Interviewer: The target is a bacterial protein acetyllysine N-acetyltransferase, or possibly one domain of it: MVNRDKIFEASAMIRHSRRVVGFTGAGVSEESGISTFRDPNGLWNRYSGGASGGIMGILKRHPEAANELFSEMLQTFKSCAPNPGHYAFADLEKMGYLKSIITQNGDNLHQDAGSLKVFELHGNLFRFRCLDCAQKKHFPKDELFSFVENILLNIKQFSIAWVMPYLPSCECGGKMRPDIVTFGESVHQLDEATEEVCKCDLMLISGTSGMVYPAAALPVDAKKNGAKLIEINPNESTLTARCDLFLPGKTGEILPEIVKEIQEMRE

The starting design is a 78-residue minibinder: MDVTFDDIVSFAANQDGMTKESYEKYIADNDSDDSIDDFKETVDDFSSEDLDEKEEEIAKVLLNLLFFLVFSPNPFFF

Folding the sequences together gives this model.
Amino acid sequence: MVNRDKIFEASAMIRHSRRVVGFTGAGVSEESGISTFRDPNGLWNRYSGGASGGIMGILKRHPEAANELFSEMLQTFKSCAPNPGHYAFADLEKMGYLKSIITQNGDNLHQDAGSLKVFELHGNLFRFRCLDCAQKKHFPKDELFSFVENILLNIKQFSIAWVMPYLPSCECGGKMRPDIVTFGESVHQLDEATEEVCKCDLMLISGTSGMVYPAAALPVDAKKNGAKLIEINPNESTLTARCDLFLPGKTGEILPEIVKEIQEMRE
Amino acid sequence: MDVTFDDIVSFAANQDGMTKESYEKYIADNDSDDSIDDFKETVDDFSSEDLDEKEEEIAKVLLNLLFFLVFSPNPFFF
Repeated sequence: MVNRDKIFEASAMIRHSRRVVGFTGAGVSEESGISTFRDPNGLWNRYSGGASGGIMGILKRHPEAANELFSEMLQTFKSCAPNPGHYAFADLEKMGYLKSIITQNGDNLHQDAGSLKVFELHGNLFRFRCLDCAQKKHFPKDELFSFVENILLNIKQFSIAWVMPYLPSCECGGKMRPDIVTFGESVHQLDEATEEVCKCDLMLISGTSGMVYPAAALPVDAKKNGAKLIEINPNESTLTARCDLFLPGKTGEILPEIVKEIQEMRE
Repeated sequence: MDVTFDDIVSFAANQDGMTKESYEKYIADNDSDDSIDDFKETVDDFSSEDLDEKEEEIAKVLLNLLFFLVFSPNPFFF
């Protein structure tokens, strides 16, 4: 049950702020229809090898199942849509309160909900970057799944040379890779995100454990710079003790109520 | 390419907001049928290839994606 006093307090804090910055992690996206691949009746359990090795285990034992597997994965991935929490972040931006979102997520769901200013610290699963010229291209989900399918079907040979022909080609002739942060790589846009943190007077934190670095240093920096912190999360995180207000619950249930309260007060 | 399973686990643990030790225990406790050994074989195969810089970059991306697909509790990419 949503605490109306906390909703009112959060709305007042936001209304009296000049530069609100959102800070989000995987918890916001968990509400968007999480795949059931590992559930007892899920895809991993319908084929021998799936429970122990997922898609690779299935393809090793059942290469003929590839079309069904990728069709189901694509359908599940397409069903992952923005939830009311993502839309509420976008609404706050459209109303002029929220200036930007700094996200750990690479699922494009803030953008799908209409958010325009998003700093994607860990990159984006739907964007590729050319290995030669660094040009970026955003791909439709079905094209990305074709890329993944081709790699998974051929990985059994354990050769990068076999994978390279299946990568998308850039206009410059180079091969393109997913524009995500992987091991050994630096996060993206940290300087820009740090600048947003230095300018904000309120940070709206949602769906993060506070343990994913270097991103988790940003809310601490915001607090040190004098910003107020509001956290919306089902459970306390490592950040909760630093927050000026904590609203326990799902982002998709709480943040829309805050937006409604703000809208009613503006009228 | 000098990429080890340990390197990948260290990165994934941070991405899932866990210590490396907790993450290692998590994946070991949930390894029901040699999926760790299967993945290590893939890491070894990629590491034994004679790769240029760009091929190594792709190998790292692929290993990361495959690891999260198989092991991660992270809904970011299950």

Where do they meet?

Designer: The binder's fourth helix runs along a largely nonpolar stretch of the target that includes Ile160, Val163, Pro178 and Ile180, with Arg129, Asp132 and Arg177 offering salt bridges. Its first helix rests against target Phe183, and its third reaches target Phe158 and Lys60. None of these binders has been made or assayed, so structures and binding effects alike are predictions.

Interviewer: We compare each mutant with the parent, the best design so far. What does S35D do?

Designer: It gives a better predicted binder. Binder Ser35, in the third helix, only grazes target Ser52 and Gly53. Aspartate settles against target Gly54 and Met56 and hydrogen bonds to the backbone of Ile55 and Met56. A carboxylate suits exposed backbone NH groups, which may explain the gain. Binder Asp31 also gains a salt bridge to target Arg38, while binder Asn64 loses its hydrogen bond to target Thr182. This mutant becomes the parent.

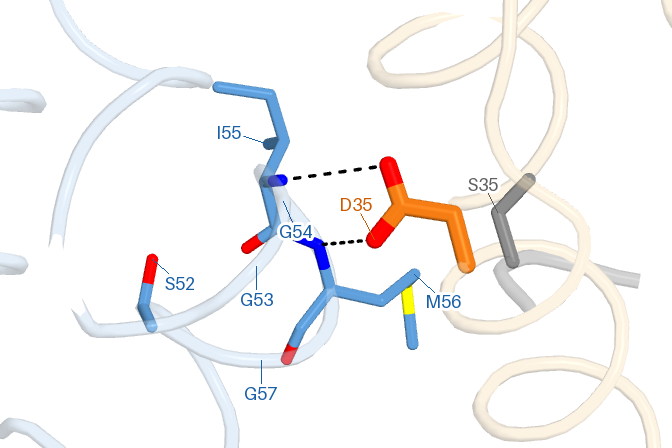
S35D beside target residues Ser52 through Gly57, with the old side chain gray, the new one orange and the target's residues blue. In every panel, a dashed line is a polar contact in that particular model; the text follows the consensus of the predictions, so the two can differ.

Interviewer: And D7E+F11H, in the first helix?

Designer: Predicted binding is about the same, so the parent stays. Binder Asp7 has no stable contact, and glutamate merely brushes target Phe183. Histidine keeps the contacts of binder Phe11 with target Val181, Thr182 and Phe183, and adds a hydrogen bond to the Val181 backbone, to no evident benefit.

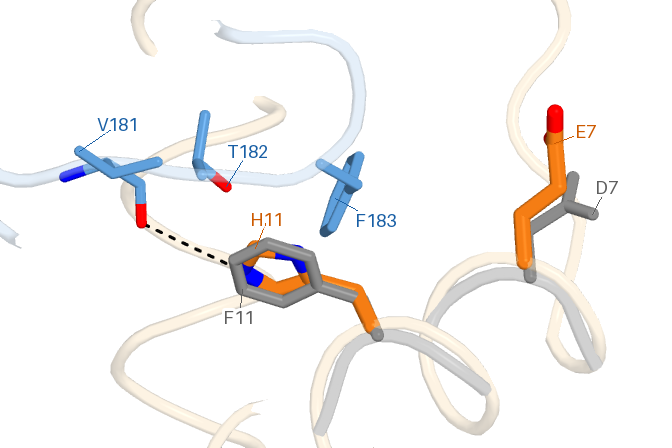
D7E+F11H near target Val181, Thr182 and Phe183.

Interviewer: What about reversing a charge with E49K?

Designer: That is computed to be unfavorable. Binder Glu49, in the loop before the fourth helix, lies against target Ser159 and Ile160 and hydrogen bonds to the backbone of Ile160 and Ala161. Lysine cannot accept such bonds and finds no lasting contact. Binder Asp35 also loses its bonds to the target backbone. We keep glutamate.

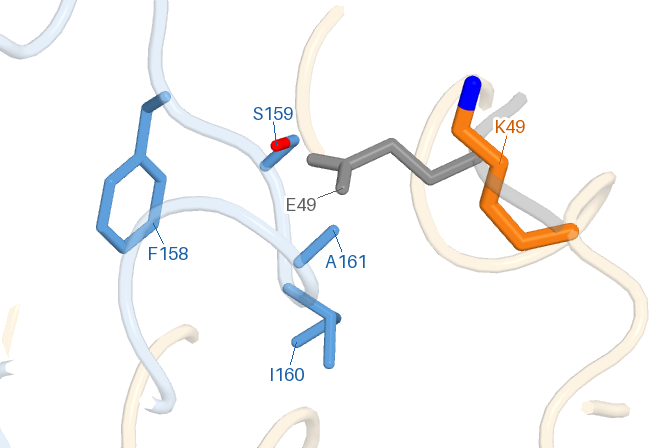
E49K beside target Phe158, Ser159, Ile160 and Ala161.

Interviewer: How does A59G+L63G fare?

Designer: It is a far poorer predicted binder and is dropped. In the parent, binder Ala59 touches target Ile160, and binder Leu63 skims target Phe183. The mutant cannot be placed reliably on the target, so its contacts are unknown. Glycines remove nonpolar surface and tend to loosen helices, so the fourth helix may be destabilized, but neither edit can be blamed individually.

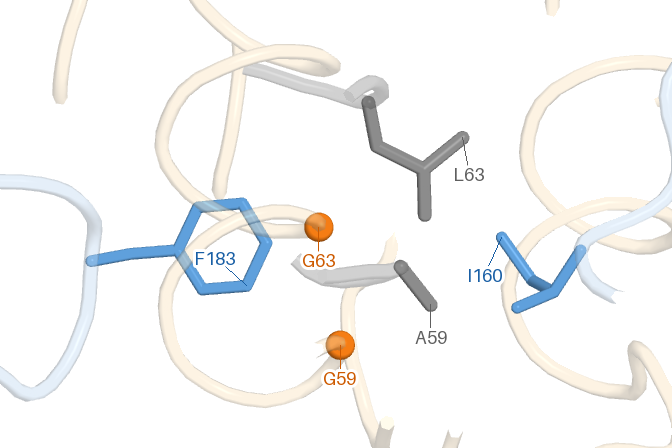
A59G+L63G laid onto the parent's pose, near target Ile160 and Phe183.

Interviewer: What comes of V61T+L69V, in the same helix?

Designer: The pair is computed to be unfavorable, and we leave it behind. Binder Val61 sits against target Arg177 and Pro178. Threonine hydrogen bonds to Arg177 and touches Pro178 and Ile180, but binder Ile58 loses contact with that arginine. At binder position 69, valine keeps leucine's contacts with target Trp44 and Met73. A hydroxyl in nonpolar surroundings could be costly, as could valine's weaker helix preference.

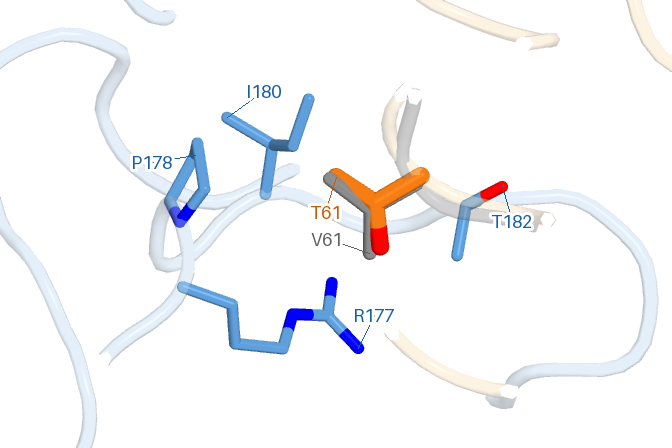
V61T among target Arg177, Pro178, Ile180 and Thr182.

Interviewer: Does K60R change anything?

Designer: It is computed to be roughly neutral and isn't kept. Binder Lys60 leans on target Phe183 and hydrogen bonds to target Thr182 through its own backbone. Arginine does both too, as one might expect of another long, positive side chain.

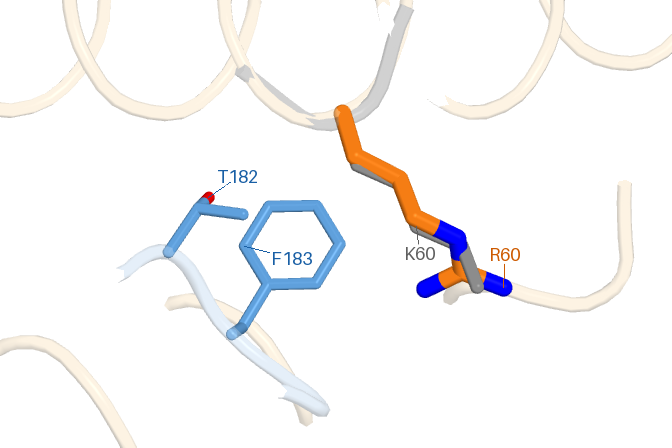
K60R next to target Thr182 and Phe183.

Interviewer: And N64R+L65R?

Designer: This mutant is a poorer predicted binder, so the parent stands. Binder Asn64 touches target Thr182 and Phe183, whereas arginine touches Ile180 and Thr182 and bonds to the Val181 backbone. At binder position 65, leucine's contact with target Ile180 gives way to arginine's with Pro178. Binder Asp35 also trades its backbone bonds for a salt bridge to target Lys60. Placing charges on a mostly nonpolar patch is a plausible cost, though the edits can't be separated.

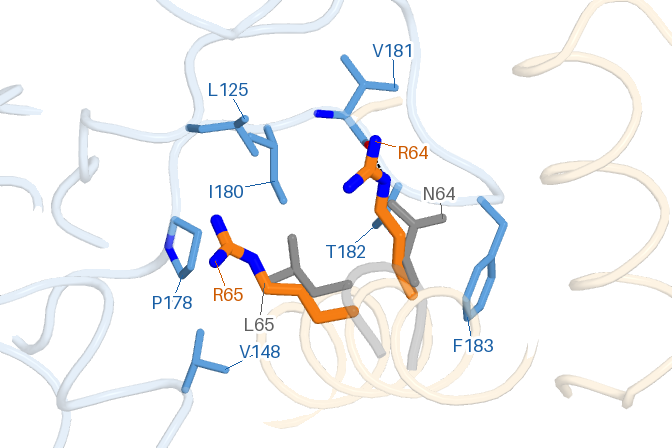
N64R+L65R near target Pro178, Ile180, Val181, Thr182 and Phe183.

Interviewer: What happens with F11H+L62I?

Designer: The mutant is neither a better nor a poorer predicted binder, and the parent is unchanged. Binder His11 again covers target Val181 through Phe183, this time without the hydrogen bond. In the fourth helix, isoleucine meets target Val163 just as binder Leu62 does. Both positions seem to tolerate these similarly shaped replacements.

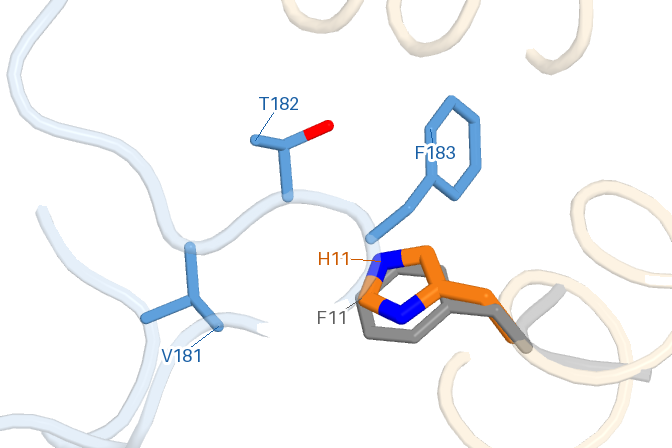
F11H against target Val181, Thr182 and Phe183.

Interviewer: How about Q15L?

Designer: Predicted binding hardly moves, so glutamine stays. Binder Gln15, in the first helix, has only glancing contact with target His122 and Val212. Leucine fits more closely against His122, but that added nonpolar contact apparently counts for little.

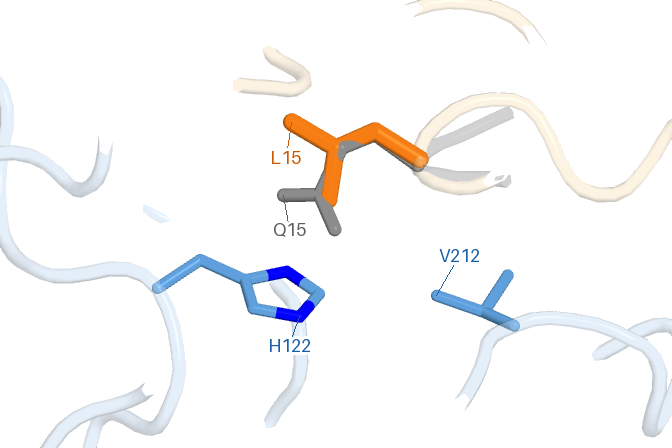
Q15L near target His122 and Val212.

Interviewer: What does E49M give?

Designer: A poorer predicted binder, which is set aside. Methionine just grazes target Phe158 and Ile160, without the hydrogen bonds that binder Glu49 makes to the target backbone. Binder Asp35 again loses its own backbone bonds. Since both a positive and a nonpolar replacement are computed to be unfavorable, the likely reason is the loss of glutamate's hydrogen bond acceptors.

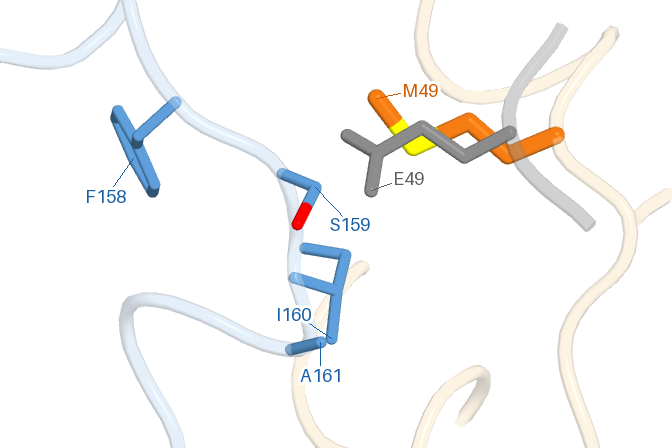
E49M beside target Phe158, Ser159, Ile160 and Ala161.

Interviewer: And F46I+N64F?

Designer: Together they are computed to be favorable. At binder position 46, in the third helix, isoleucine keeps phenylalanine's contacts with target Phe158, Ser159 and Ile160. Binder Phe64 retains asparagine's contacts with target Thr182 and Phe183 and adds Ile180. A ring plausibly suits this patch better than an amide or arginine does, but no mutant isolates either edit. Binder Asp35 gives up its backbone bonds here too, and joins binder Asp38 in pairing with target Lys60, so losing those bonds need not spoil a design. This is the new parent, carrying S35D+F46I+N64F.

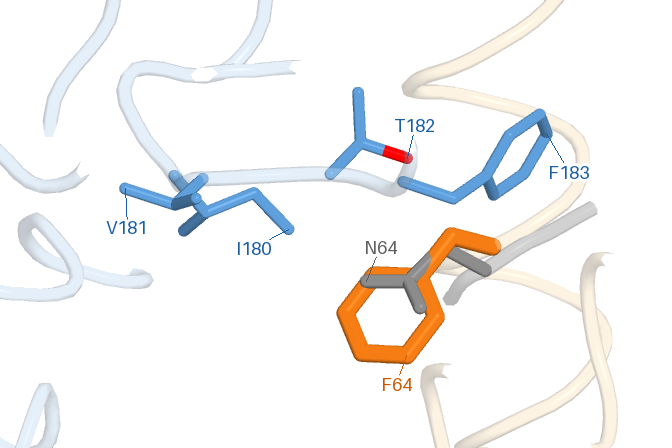
N64F beside target Ile180, Val181, Thr182 and Phe183.

Interviewer: On that parent, what does I8L do?

Designer: It makes no real difference to predicted binding and isn't adopted. Binder Ile8, in the first helix, rests on target Phe183, and so does leucine. Either branched nonpolar side chain seems to serve.

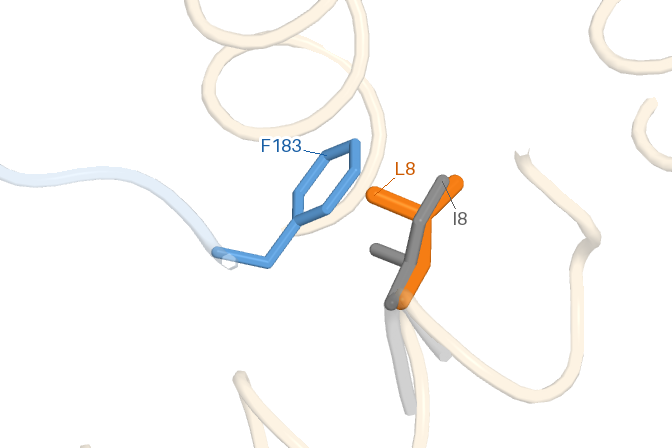
I8L against target Phe183.

Interviewer: What about F78Y, at the binder's C terminus?

Designer: It is computed to be about neutral, so phenylalanine remains. Binder Phe78 contacts target Gly106 and Ile180. Tyrosine keeps Ile180, exchanges Gly106 for His122 and hydrogen bonds to the target's Val181 backbone. That bond may only repay the cost of taking a hydroxyl out of water.

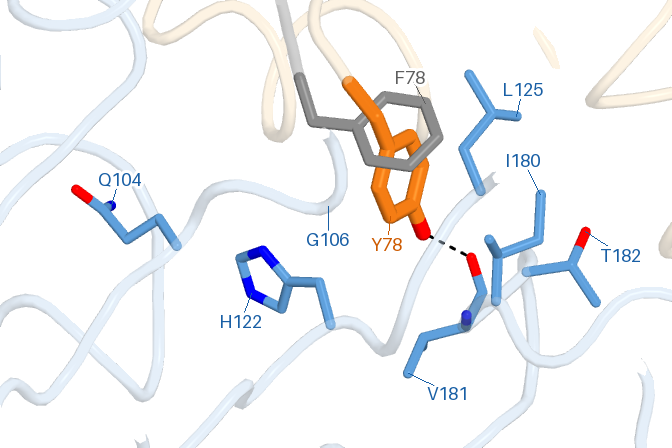
F78Y among target Gln104, Gly106, His122, Ile180 and Val181.

Interviewer: And next door, F77L?

Designer: As a predicted binder it is on a par with the parent, which we retain. Binder Phe77 lies against target Ser29 and Ile34, while leucine meets target Glu30, Ile34 and Ser35. Binder Leu65 also loses touch with target Ile180. An aromatic ring doesn't appear essential at this point in the tail.

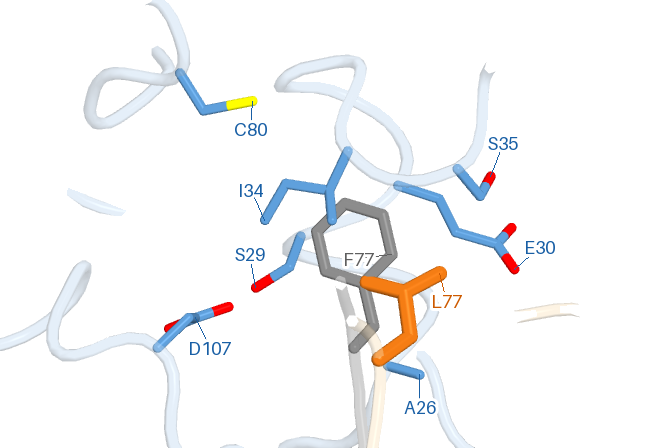
F77L near target Ser29, Glu30, Ile34 and Ser35.

Interviewer: How does L69P come out?

Designer: It is computed to be strongly unfavorable and is discarded. In this parent, binder Leu69 contacts target Val148. Proline only brushes target Phe37 and Trp44, and the binder shifts position, with its Val3 leaving target Phe183 and its Phe11 leaving target Val181. Proline lacks the backbone NH that a helix needs, so it probably distorts the end of the fourth helix.

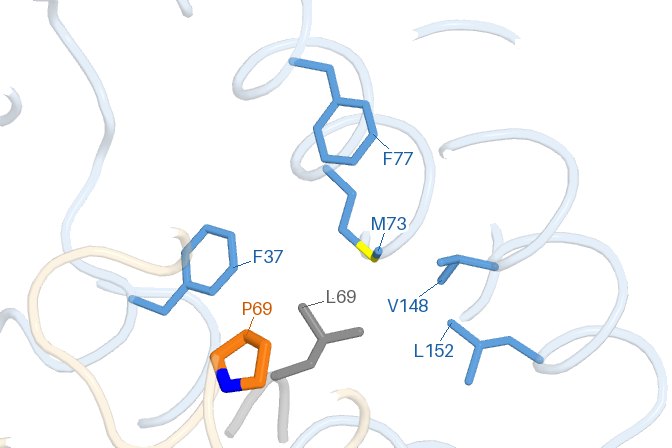
L69P with target Phe37, Met73, Phe77, Val148 and Leu152.

Interviewer: Which design is best overall?

Designer: The one carrying S35D+F46I+N64F, a far better predicted binder than the starting design, with a confidently modelled interface. Its sequence is: MDVTFDDIVSFAANQDGMTKESYEKYIADNDSDDDIDDFKETVDDISSEDLDEKEEEIAKVLLFLLFFLVFSPNPFFF

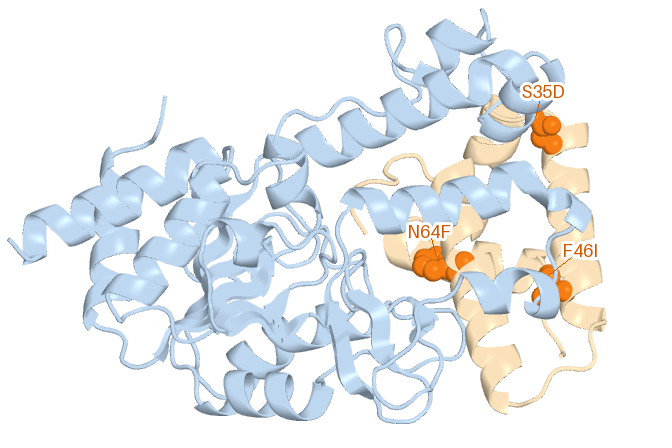
The whole final complex, with the target pale blue, the binder pale orange and the side chains that differ from the start as orange spheres.

Interviewer: So what does this target want from a binder?

Designer: The predictions favor an intact fourth helix with a nonpolar face. Binder Ile58, Val61, Leu62, Phe64, Leu65, Leu66 and Leu69 cover the target surface around Val148, Val163, Pro178 and Ile180, while binder Ile46 and Ala59 meet target Ile160. Binder Ile8 and Phe11 cover target Phe183 and tolerate similar side chains, as do the tail's positions 77 and 78.

Around that core, they favor carboxylates: binder Glu49 at the target's Ile160 backbone, and binder Asp35 facing either the Ile55 and Met56 backbone or target Lys60. Binder Lys54 and Glu57 supply salt bridges to target Asp132, Arg129 and Arg177, though no mutant probes them.

They disfavor replacing binder Glu49 with lysine or methionine, and putting proline at binder position 69. Judging from paired edits, glycines within the fourth helix and polar or charged groups on its nonpolar face are also best avoided. An extra hydrogen bond alone is no assurance of a better predicted binder.